Design review of a minibinder against a cyanobacterial DUF1822 protein

The target is a DUF1822 family protein from Cyanophyceae, or possibly one domain of it: MATKQISLNTEQMPDFQQWKAANDSDFSLWDYLAGVANLEIALAFTKLLLPDFREHEGGIFLKEAFNLSIYEQWKNQLGNQLTEIEKVMNHQHLDDLLPGVENVGIENLFYLGQTMAQLWQSRLKFLYPQRNFQVLCYRETDTVVITFYQLELE

The starting design is a 93-residue minibinder: SSEYVRQIIKALGDAVKKMKELLEKAKKAKSVEEHDEYYTQIRRTYRDADHEANRIGRNDLANGPIIKKLIDDFISFMSSTTVAAYGVRKGLE

This is the structural model for those sequences.
Amino acid sequence: MATKQISLNTEQMPDFQQWKAANDSDFSLWDYLAGVANLEIALAFTKLLLPDFREHEGGIFLKEAFNLSIYEQWKNQLGNQLTEIEKVMNHQHLDDLLPGVENVGIENLFYLGQTMAQLWQSRLKFLYPQRNFQVLCYRETDTVVITFYQLELE
Amino acid sequence: SSEYVRQIIKALGDAVKKMKELLEKAKKAKSVEEHDEYYTQIRRTYRDADHEANRIGRNDLANGPIIKKLIDDFISFMSSTTVAAYGVRKGLE
């Protein structure tokens, strides 16, 4: 699939731009991280970009989002439609997960979502090489959605 | 009883009431777009109340278990609401 990855627009990162304006013209994102980053937050982000997964009854789910009671509710609604159960249970609205969309804009949030989708696709293929996944990332008005599910292959 | 626990009960109760009202509006929606508008309001009502309950709860460690149960029950309510909204949306598609 030849969906074009959009680029990060640093001109729409007002705090970064404020730091850059106060420094030399070659002030980089790495310079910015060195000045403002919290290492514990950075470590937490690795679990968003490369999440842990859990297998349950043949389905693959985000470990952080999986709950047995919620799974049973969806199974009661959807029956044995495993692909649909995965699609609804792995569904994330990025604007609900992280604050600051008003500062960086929906385009940069979509950049983050597309980056996550590439990493999730690669991670899932590495961990479950005999399964086929589709990872979706799309934008709607004022939100970016990411999810994944297995394609029904034997 | 703890004033913090009472504040949490009120915040979650107000949110449940609003989420029920929004779900009823979503059930009456005539398009996917109208339904999704109400569901977005449900999501934001949930998120704001969950945030507020957790913020208040940090002040009352002695009642941690009861506060956790209140929040867990609210999570279950949101899950049930989402299942219901999904069914309504499929009917509009």
């Amino acid at each position: 699939m030849a969906t074009k990855q959009i680029s990060l627009n640093t001109e729409q990162m007002p705090d970064f731009q404020q730091w850059k304006a106060a420094n030399d013209s070659d002030f980089s994102l790495w310079d910015y991280l060195a000045g403002v980053a919290n290492l514990e937050i950075a470590l937490a982000f690795t679990k968003l970009l490369l999440p842990d997964f859990r297998e349950h009854e043949g389905g693959i789910f985000l470990k952080e989002a999986f709950n047995l009671s919620i799974y049973e509710q969806w199974k009661n609604q959807l029956g044995n439609q495993l692909t649909e159960i995965e699609k609804v249970m792995n569904h994330q609205h990025l604007d609900d997960l992280l604050p600051g969309v008003e500062n960086v804009g929906i385009e940069n949030l979509f950049y983050l979502g597309q980056t996550m989708a590439q990493l999730w696709q690669s991670r899932l293929k590495f961990l479950y090489p005999q399964r086929n996944f589709q990872v979706l990332c799309y934008r709607e008005t004022d939100t970016v959605v990411i999810t994944f599910y297995q394609l029904e292959l034997e | 009883s703890s004033e913090y626990v009472r504040q949490i009960i009120k915040a979650l109760g107000d949110a449940v009431k609003k989420m029920k009202e929004l779900l009823e509006k979503a059930k009456k929606a005539k398009s996917v777009e109208e339904h999704d508008e109400y569901y977005t309001q449900i999501r934001r009502t949930y998120r704001d109340a969950d945030h507020e309950a957790n913020r208040i709860g940090r002040n009352d460690l002695a009642n941690g278990p009861i506060i956790k149960k209140l929040i867990d029950d609210f999570i279950s309510f949101m899950s049930s609401t989402t299942v219901a909204a999904y069914g309504v949306r499929k009917g509009l598609e």

The site on the target has two parts. One is an acidic patch, D95 and D96, with H93 in a loop beside it. The other is a helical face bearing I70, Q73, W74, Q77 and L78. In the starting design, binder helix 2 presents R43 and R47 to the acidic patch, while binder helix 3 lays S79, T82, V83 and Y86 against the helical face.

Every structure and every effect on binding described here comes from computation, not experiment. Each trial is compared with the parent, meaning the best design so far, which at first is the starting design.

Trial 1 is R47P/S76G/V83K, after which the binder is predicted to hold the target more loosely than the parent does. In the parent, binder R47 forms a salt bridge with target D96 and a hydrogen bond to the backbone of D95. Binder V83 rests against target W74 and Q77, and binder S76 only grazes target Q73. The variant cannot be placed reliably on the target. Proline and glycine can both weaken a helix, and lysine brings charge to a packing position, but these possible costs cannot be separated.

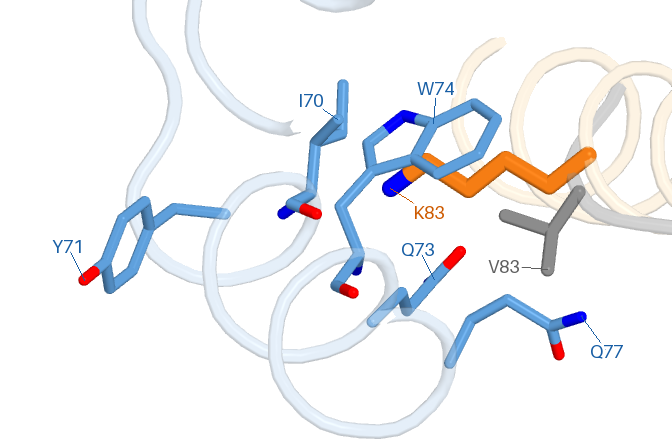
Binder V83K, overlaid on the parent's pose near target I70, Q73, W74 and Q77, with the old side chain in gray, the new one in orange and target residues in blue. Dashes in these pictures mark polar contacts in a single prediction; some don't hold up in repeat predictions, and the text doesn't count them.

In trial 2, the R44N variant's predicted affinity for the target decreases. Binder R44 makes only marginal contact with target D95 and D142, yet with asparagine there the binding mode is uncertain. Direct contacts explain little of this, though a positive charge near two aspartates may help even at a distance.

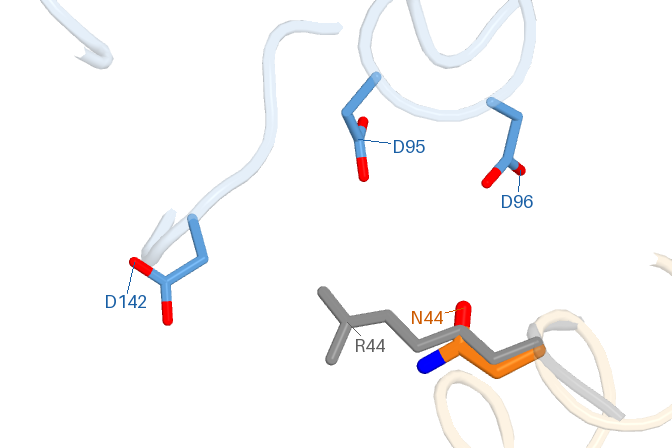
Binder R44N, overlaid on the parent's pose, with target D95, D96 and D142.

Trial 3, R47K, is predicted to be harmful for binding. Lysine keeps the charge that binder R47 offers target D96, but the variant has no dependable pose. Charge alone therefore seems insufficient. Arginine's flat guanidinium group can donate hydrogen bonds in several directions, which may be what lets it engage target D96 and the D95 backbone together.

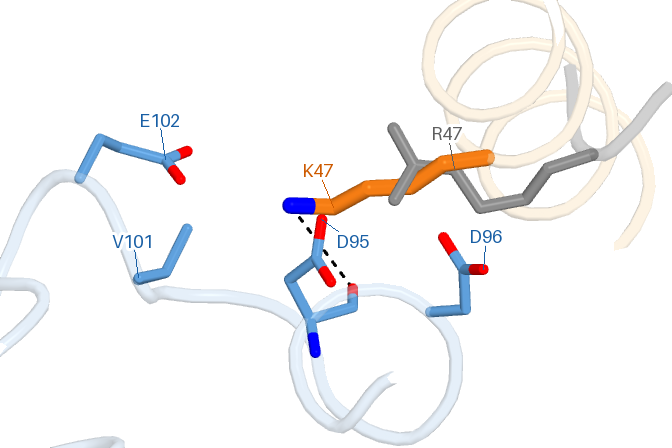
Binder R47K with target D95, D96, V101 and E102.

Introduced in trial 4, R43K/R47M is a setback for predicted binding. In the parent, binder R43 lies against target H93 and forms salt bridges with D95 and D96. Lysine shortens its reach, while methionine removes the charge that binder position 47 directs at target D96. The new contacts are unresolved, but weaker pairing with the acidic patch is a plausible cause.

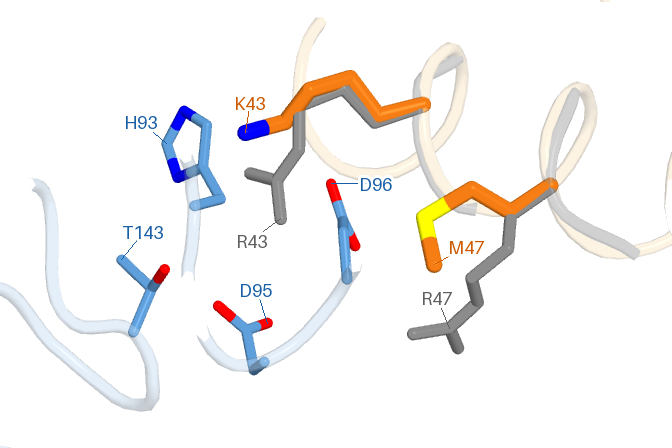
Binder R43K/R47M, overlaid on the parent's pose, with target H93, D95, D96 and T143.

When Y86T is modeled in trial 5, the complex is destabilized. Binder Y86 packs against target W74, L78 and V88, a hydrophobic surface suited to an aromatic ring. No trustworthy arrangement emerges for the variant. Threonine is short, branched close to the backbone and a mediocre helix former, so it probably gives up that packing with nothing in return.

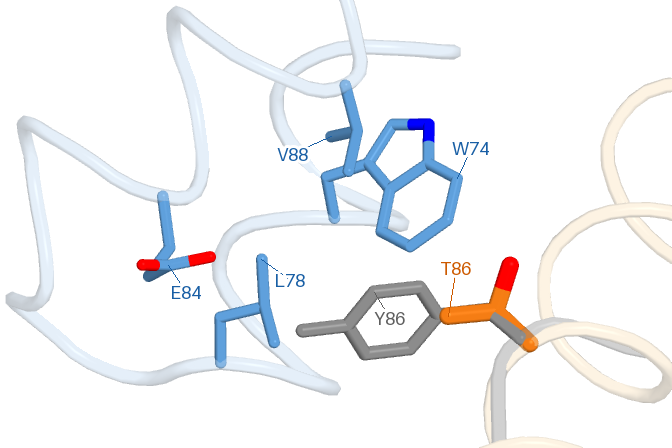
Binder Y86T, overlaid on the parent's pose, with target W74, L78, E84 and V88.

Trial 6, R47K/T82I, is computed to be affinity-reducing. It alters both the binder R47 salt bridge to target D96 and the binder T82 contact with target W74, and leaves the binder's placement in doubt. Isoleucine might suit a neighboring tryptophan, but R47K is already unfavorable alone, so T82I cannot be judged.

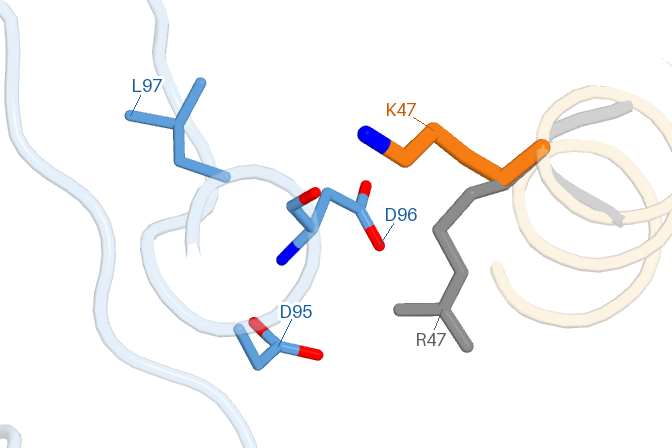
Binder R47K, overlaid on the parent's pose, with target D95, D96 and L97.

After R43F/S80H in trial 7, the binder is expected to grip the target less tightly than the parent does. Phenylalanine could in principle lie against target H93 as binder R43 does, but it cannot form salt bridges with target D95 and D96. Binder S80 only brushes target Q73. The lost charge is the likelier cause, although there is no reliable pose to confirm it.

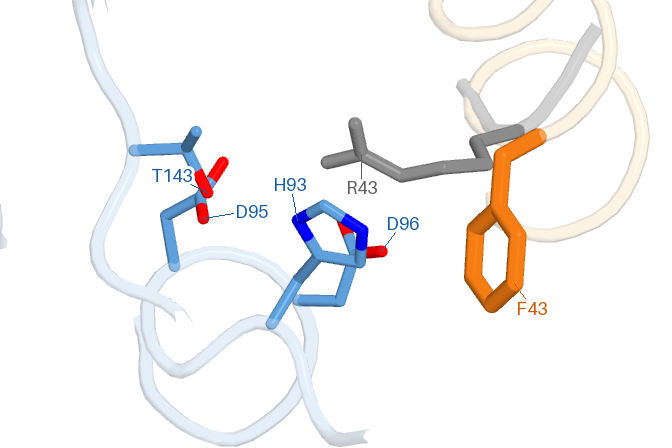
Binder R43F, overlaid on the parent's pose, with target H93, D95, D96 and T143.

In trial 8, the R43G variant's computed affinity falls. Glycine removes the whole side chain that meets target H93, D95 and D96, and no clear binding mode remains. This single mutation suggests that binder R43 matters in its own right, though glycine may also loosen helix 2.

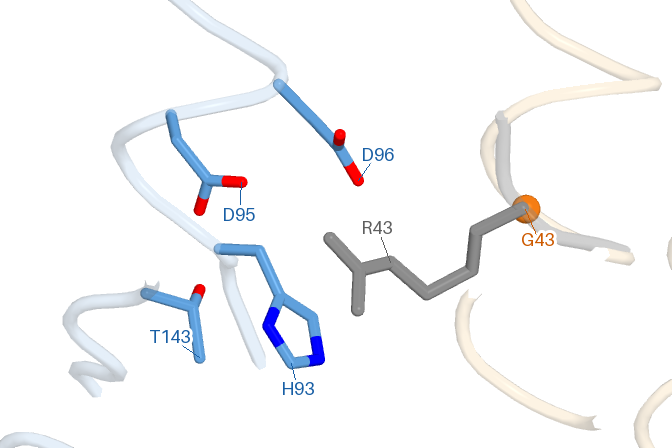
Binder R43G, overlaid on the parent's pose, with target H93, D95, D96 and T143.

Trial 9, R47H/S80H, is detrimental to modeled binding. Histidine is shorter than arginine and mostly uncharged at neutral pH, so it is probably a poor substitute for binder R47 opposite target D96. The variant's contacts cannot be assigned, and the effect of replacing binder S80, on the fringe of target Q73, remains unknown.

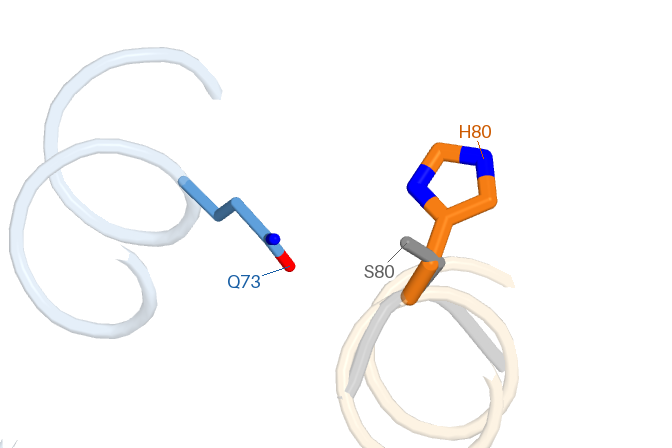
Binder S80H, overlaid on the parent's pose, with target Q73.

Introduced in trial 10, S76E is a large improvement for predicted binding. Whereas binder S76 hardly reaches target Q73, the longer glutamate hydrogen bonds to target N67 and packs against I70. The pose also shifts. Binder R43 gains a hydrogen bond to target H93, binder R44 gains a salt bridge with target D142, and binder R47 trades its hydrogen bond to the target D95 backbone for a salt bridge with that residue. Binder Y86 loses touch with target V88. The benefit may thus come from both the new polar anchor and a better seating of helix 2. This variant becomes the parent.

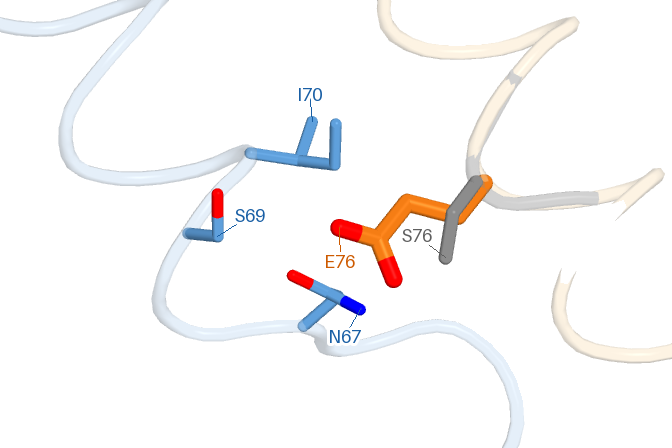
Binder S76E, with the old binder overlaid on the new pose, beside target N67, S69 and I70.

When R47A is modeled in trial 11, the complex is greatly destabilized. Alanine can reproduce neither the salt bridge from binder R47 to target D95 nor its packing against target D96, and the variant finds no convincing pose. Binder E76 evidently does not make up for losing this arginine.

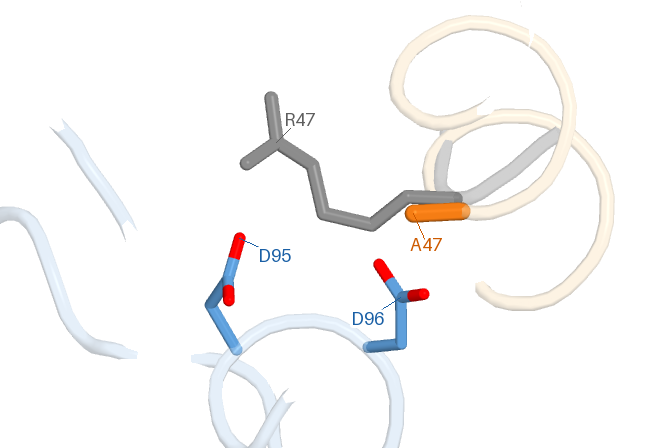
Binder R47A, overlaid on the parent's pose, with target D95 and D96.

Trial 12, R47Y/D50N/Y86Q, is predicted to be strongly affinity-reducing. In the parent, binder R47 pairs with target D95, binder D50 skims target D96, and binder Y86 covers target W74 and L78. Where the replacements sit is uncertain. Given R47A, losing the arginine could be enough to explain the result, so little can be said of the other two mutations.

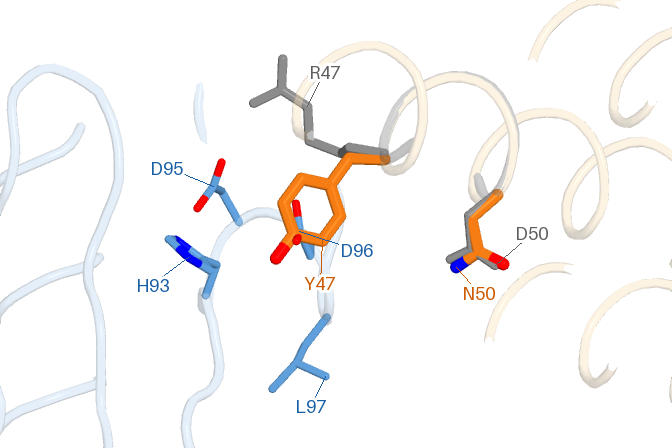
Binder R47Y/D50N, overlaid on the parent's pose, with target H93, D95, D96 and L97.

After T40L/T82E in trial 13, the binder is predicted to hold the target more tightly than the parent does. Binder T40 has no consistent contact, and L40 just reaches target T141. Binder position 82 exchanges packing against target W74 for a hydrogen bond to target H91, a natural partner for a carboxylate. Elsewhere, binder H51 gains a hydrogen bond to the target D95 backbone, while binder R43 loses its salt bridge with that aspartate. The glutamate makes the more distinct new contact, but neither mutation is tested alone. Both are carried forward.

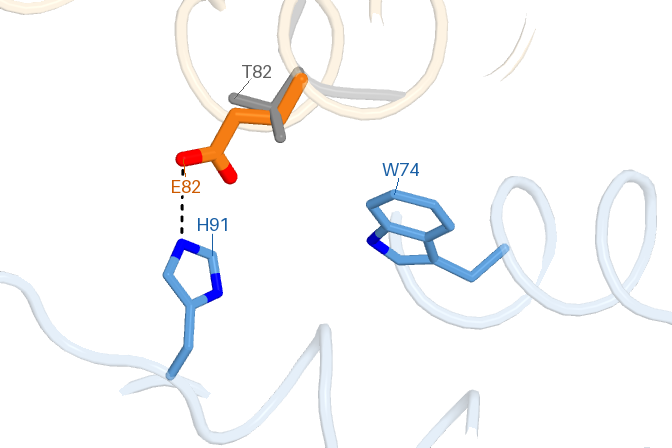
Binder T82E with target W74 and H91.

In trial 14, the D50L variant's predicted affinity increases. Binder D50 is in glancing contact with target D96, which puts like charges near each other. Leucine packs against that aspartate instead, and the gain may reflect relief of repulsion as well as the added contact. Binder L40 also settles against target T141, while binder V83 loses its packing with target Q77. D50L joins the parent.

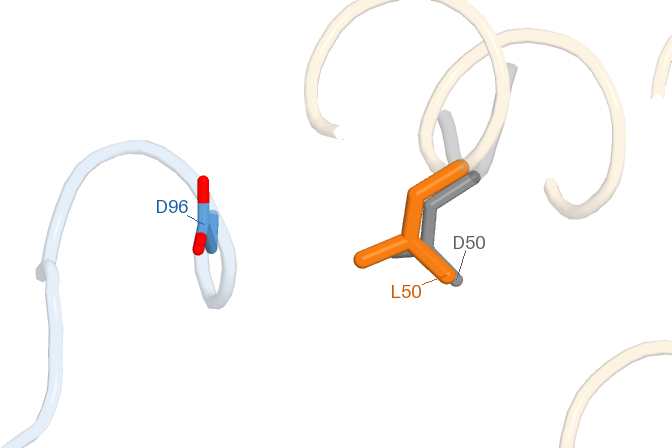
Binder D50L with target D96.

Trial 15, S79W/E82N/G87Q, is computed to be harmful for binding. Binder S79 contacts target I70, and tryptophan extends that contact to target A65 and N67. Binder N82 loses the glutamate's hydrogen bond to target H91 and only grazes W74. Binder Q87 packs against target Q77, where glycine makes a backbone hydrogen bond. On helix 2, binder L40 and L50 lose their packing with target T141 and D96, and binder H51 swaps a hydrogen bond to the target D96 backbone for packing on that residue. The added bulk apparently does not repay these losses, though no one mutation can be blamed.

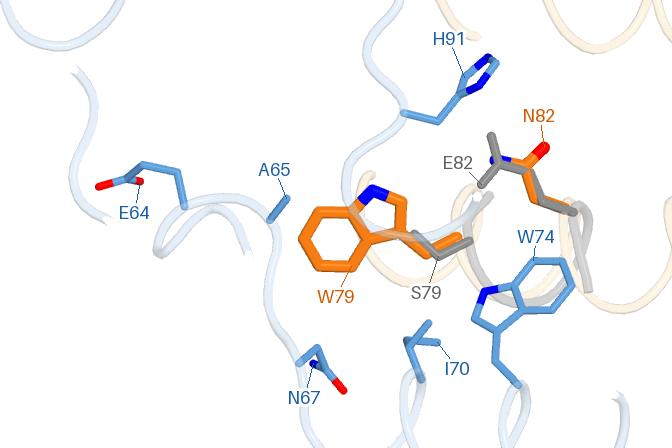
Binder S79W/E82N with target A65, N67, I70, W74 and H91.

Introduced in trial 16, L50R/S79G/Y86N is an improvement for predicted binding. Binder Y86 packs against target W74, Q77 and L78 in the parent, whereas asparagine keeps the W74 contact and hydrogen bonds to Q77, a pairing that suits two amides. Binder R50 gives up leucine's packing and only lightly touches target D96 and L97, though its charge may suit the acidic patch. Binder G79 retains little of serine's contact with target I70. Meanwhile, binder E76 adds packing against target N67, and binder H51 packs against target D96 and L98 while losing its hydrogen bond to the D96 backbone. The gain cannot be assigned to any one mutation, and all three are kept.

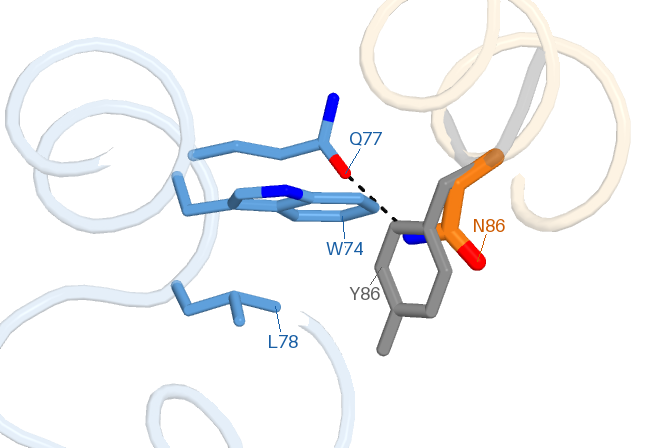
Binder Y86N with target W74, Q77 and L78.

The best design of the series is T40L/D50R/S76E/S79G/T82E/Y86N, which has a confidently modeled interface and is predicted to bind far better than the start: SSEYVRQIIKALGDAVKKMKELLEKAKKAKSVEEHDEYYLQIRRTYRDARHEANRIGRNDLANGPIIKKLIDDFIEFMGSTEVAANGVRKGLE

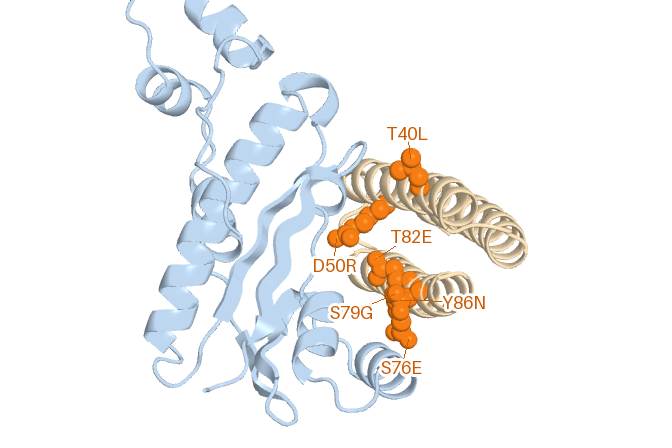
The final complex, with the target in pale blue, the binder in pale orange and the side chains that differ from the start as orange spheres.

On binder helix 2, the predictions favor arginines at 43, 44 and 47, which in the final design pair with target D96, D142 and D95, respectively. Every variant that replaces one of them fares worse, even with lysine at 47. Around them, binder L40 packs against target T141, binder Y46 against target D96, and binder H51 against target D96, L98 and P99. At binder position 50, leucine is preferred to aspartate, and arginine is accepted in combination.

On binder helix 3, the predictions favor hydrogen-bonding side chains around a packed contact between binder V83 and target W74. Glutamate at binder 76, reaching target N67, has the clearest support. Glutamate at binder 82 for target H91 and asparagine at binder 86 for target Q77 are supported only alongside other mutations, and binder S80 supplies a hydrogen bond to target Q73. The predictions argue against replacing the binder's three interface arginines, leaving an acid opposite target D96, or putting threonine at binder 86, and more tentatively against adding bulk to helix 3 at the expense of its hydrogen bonds.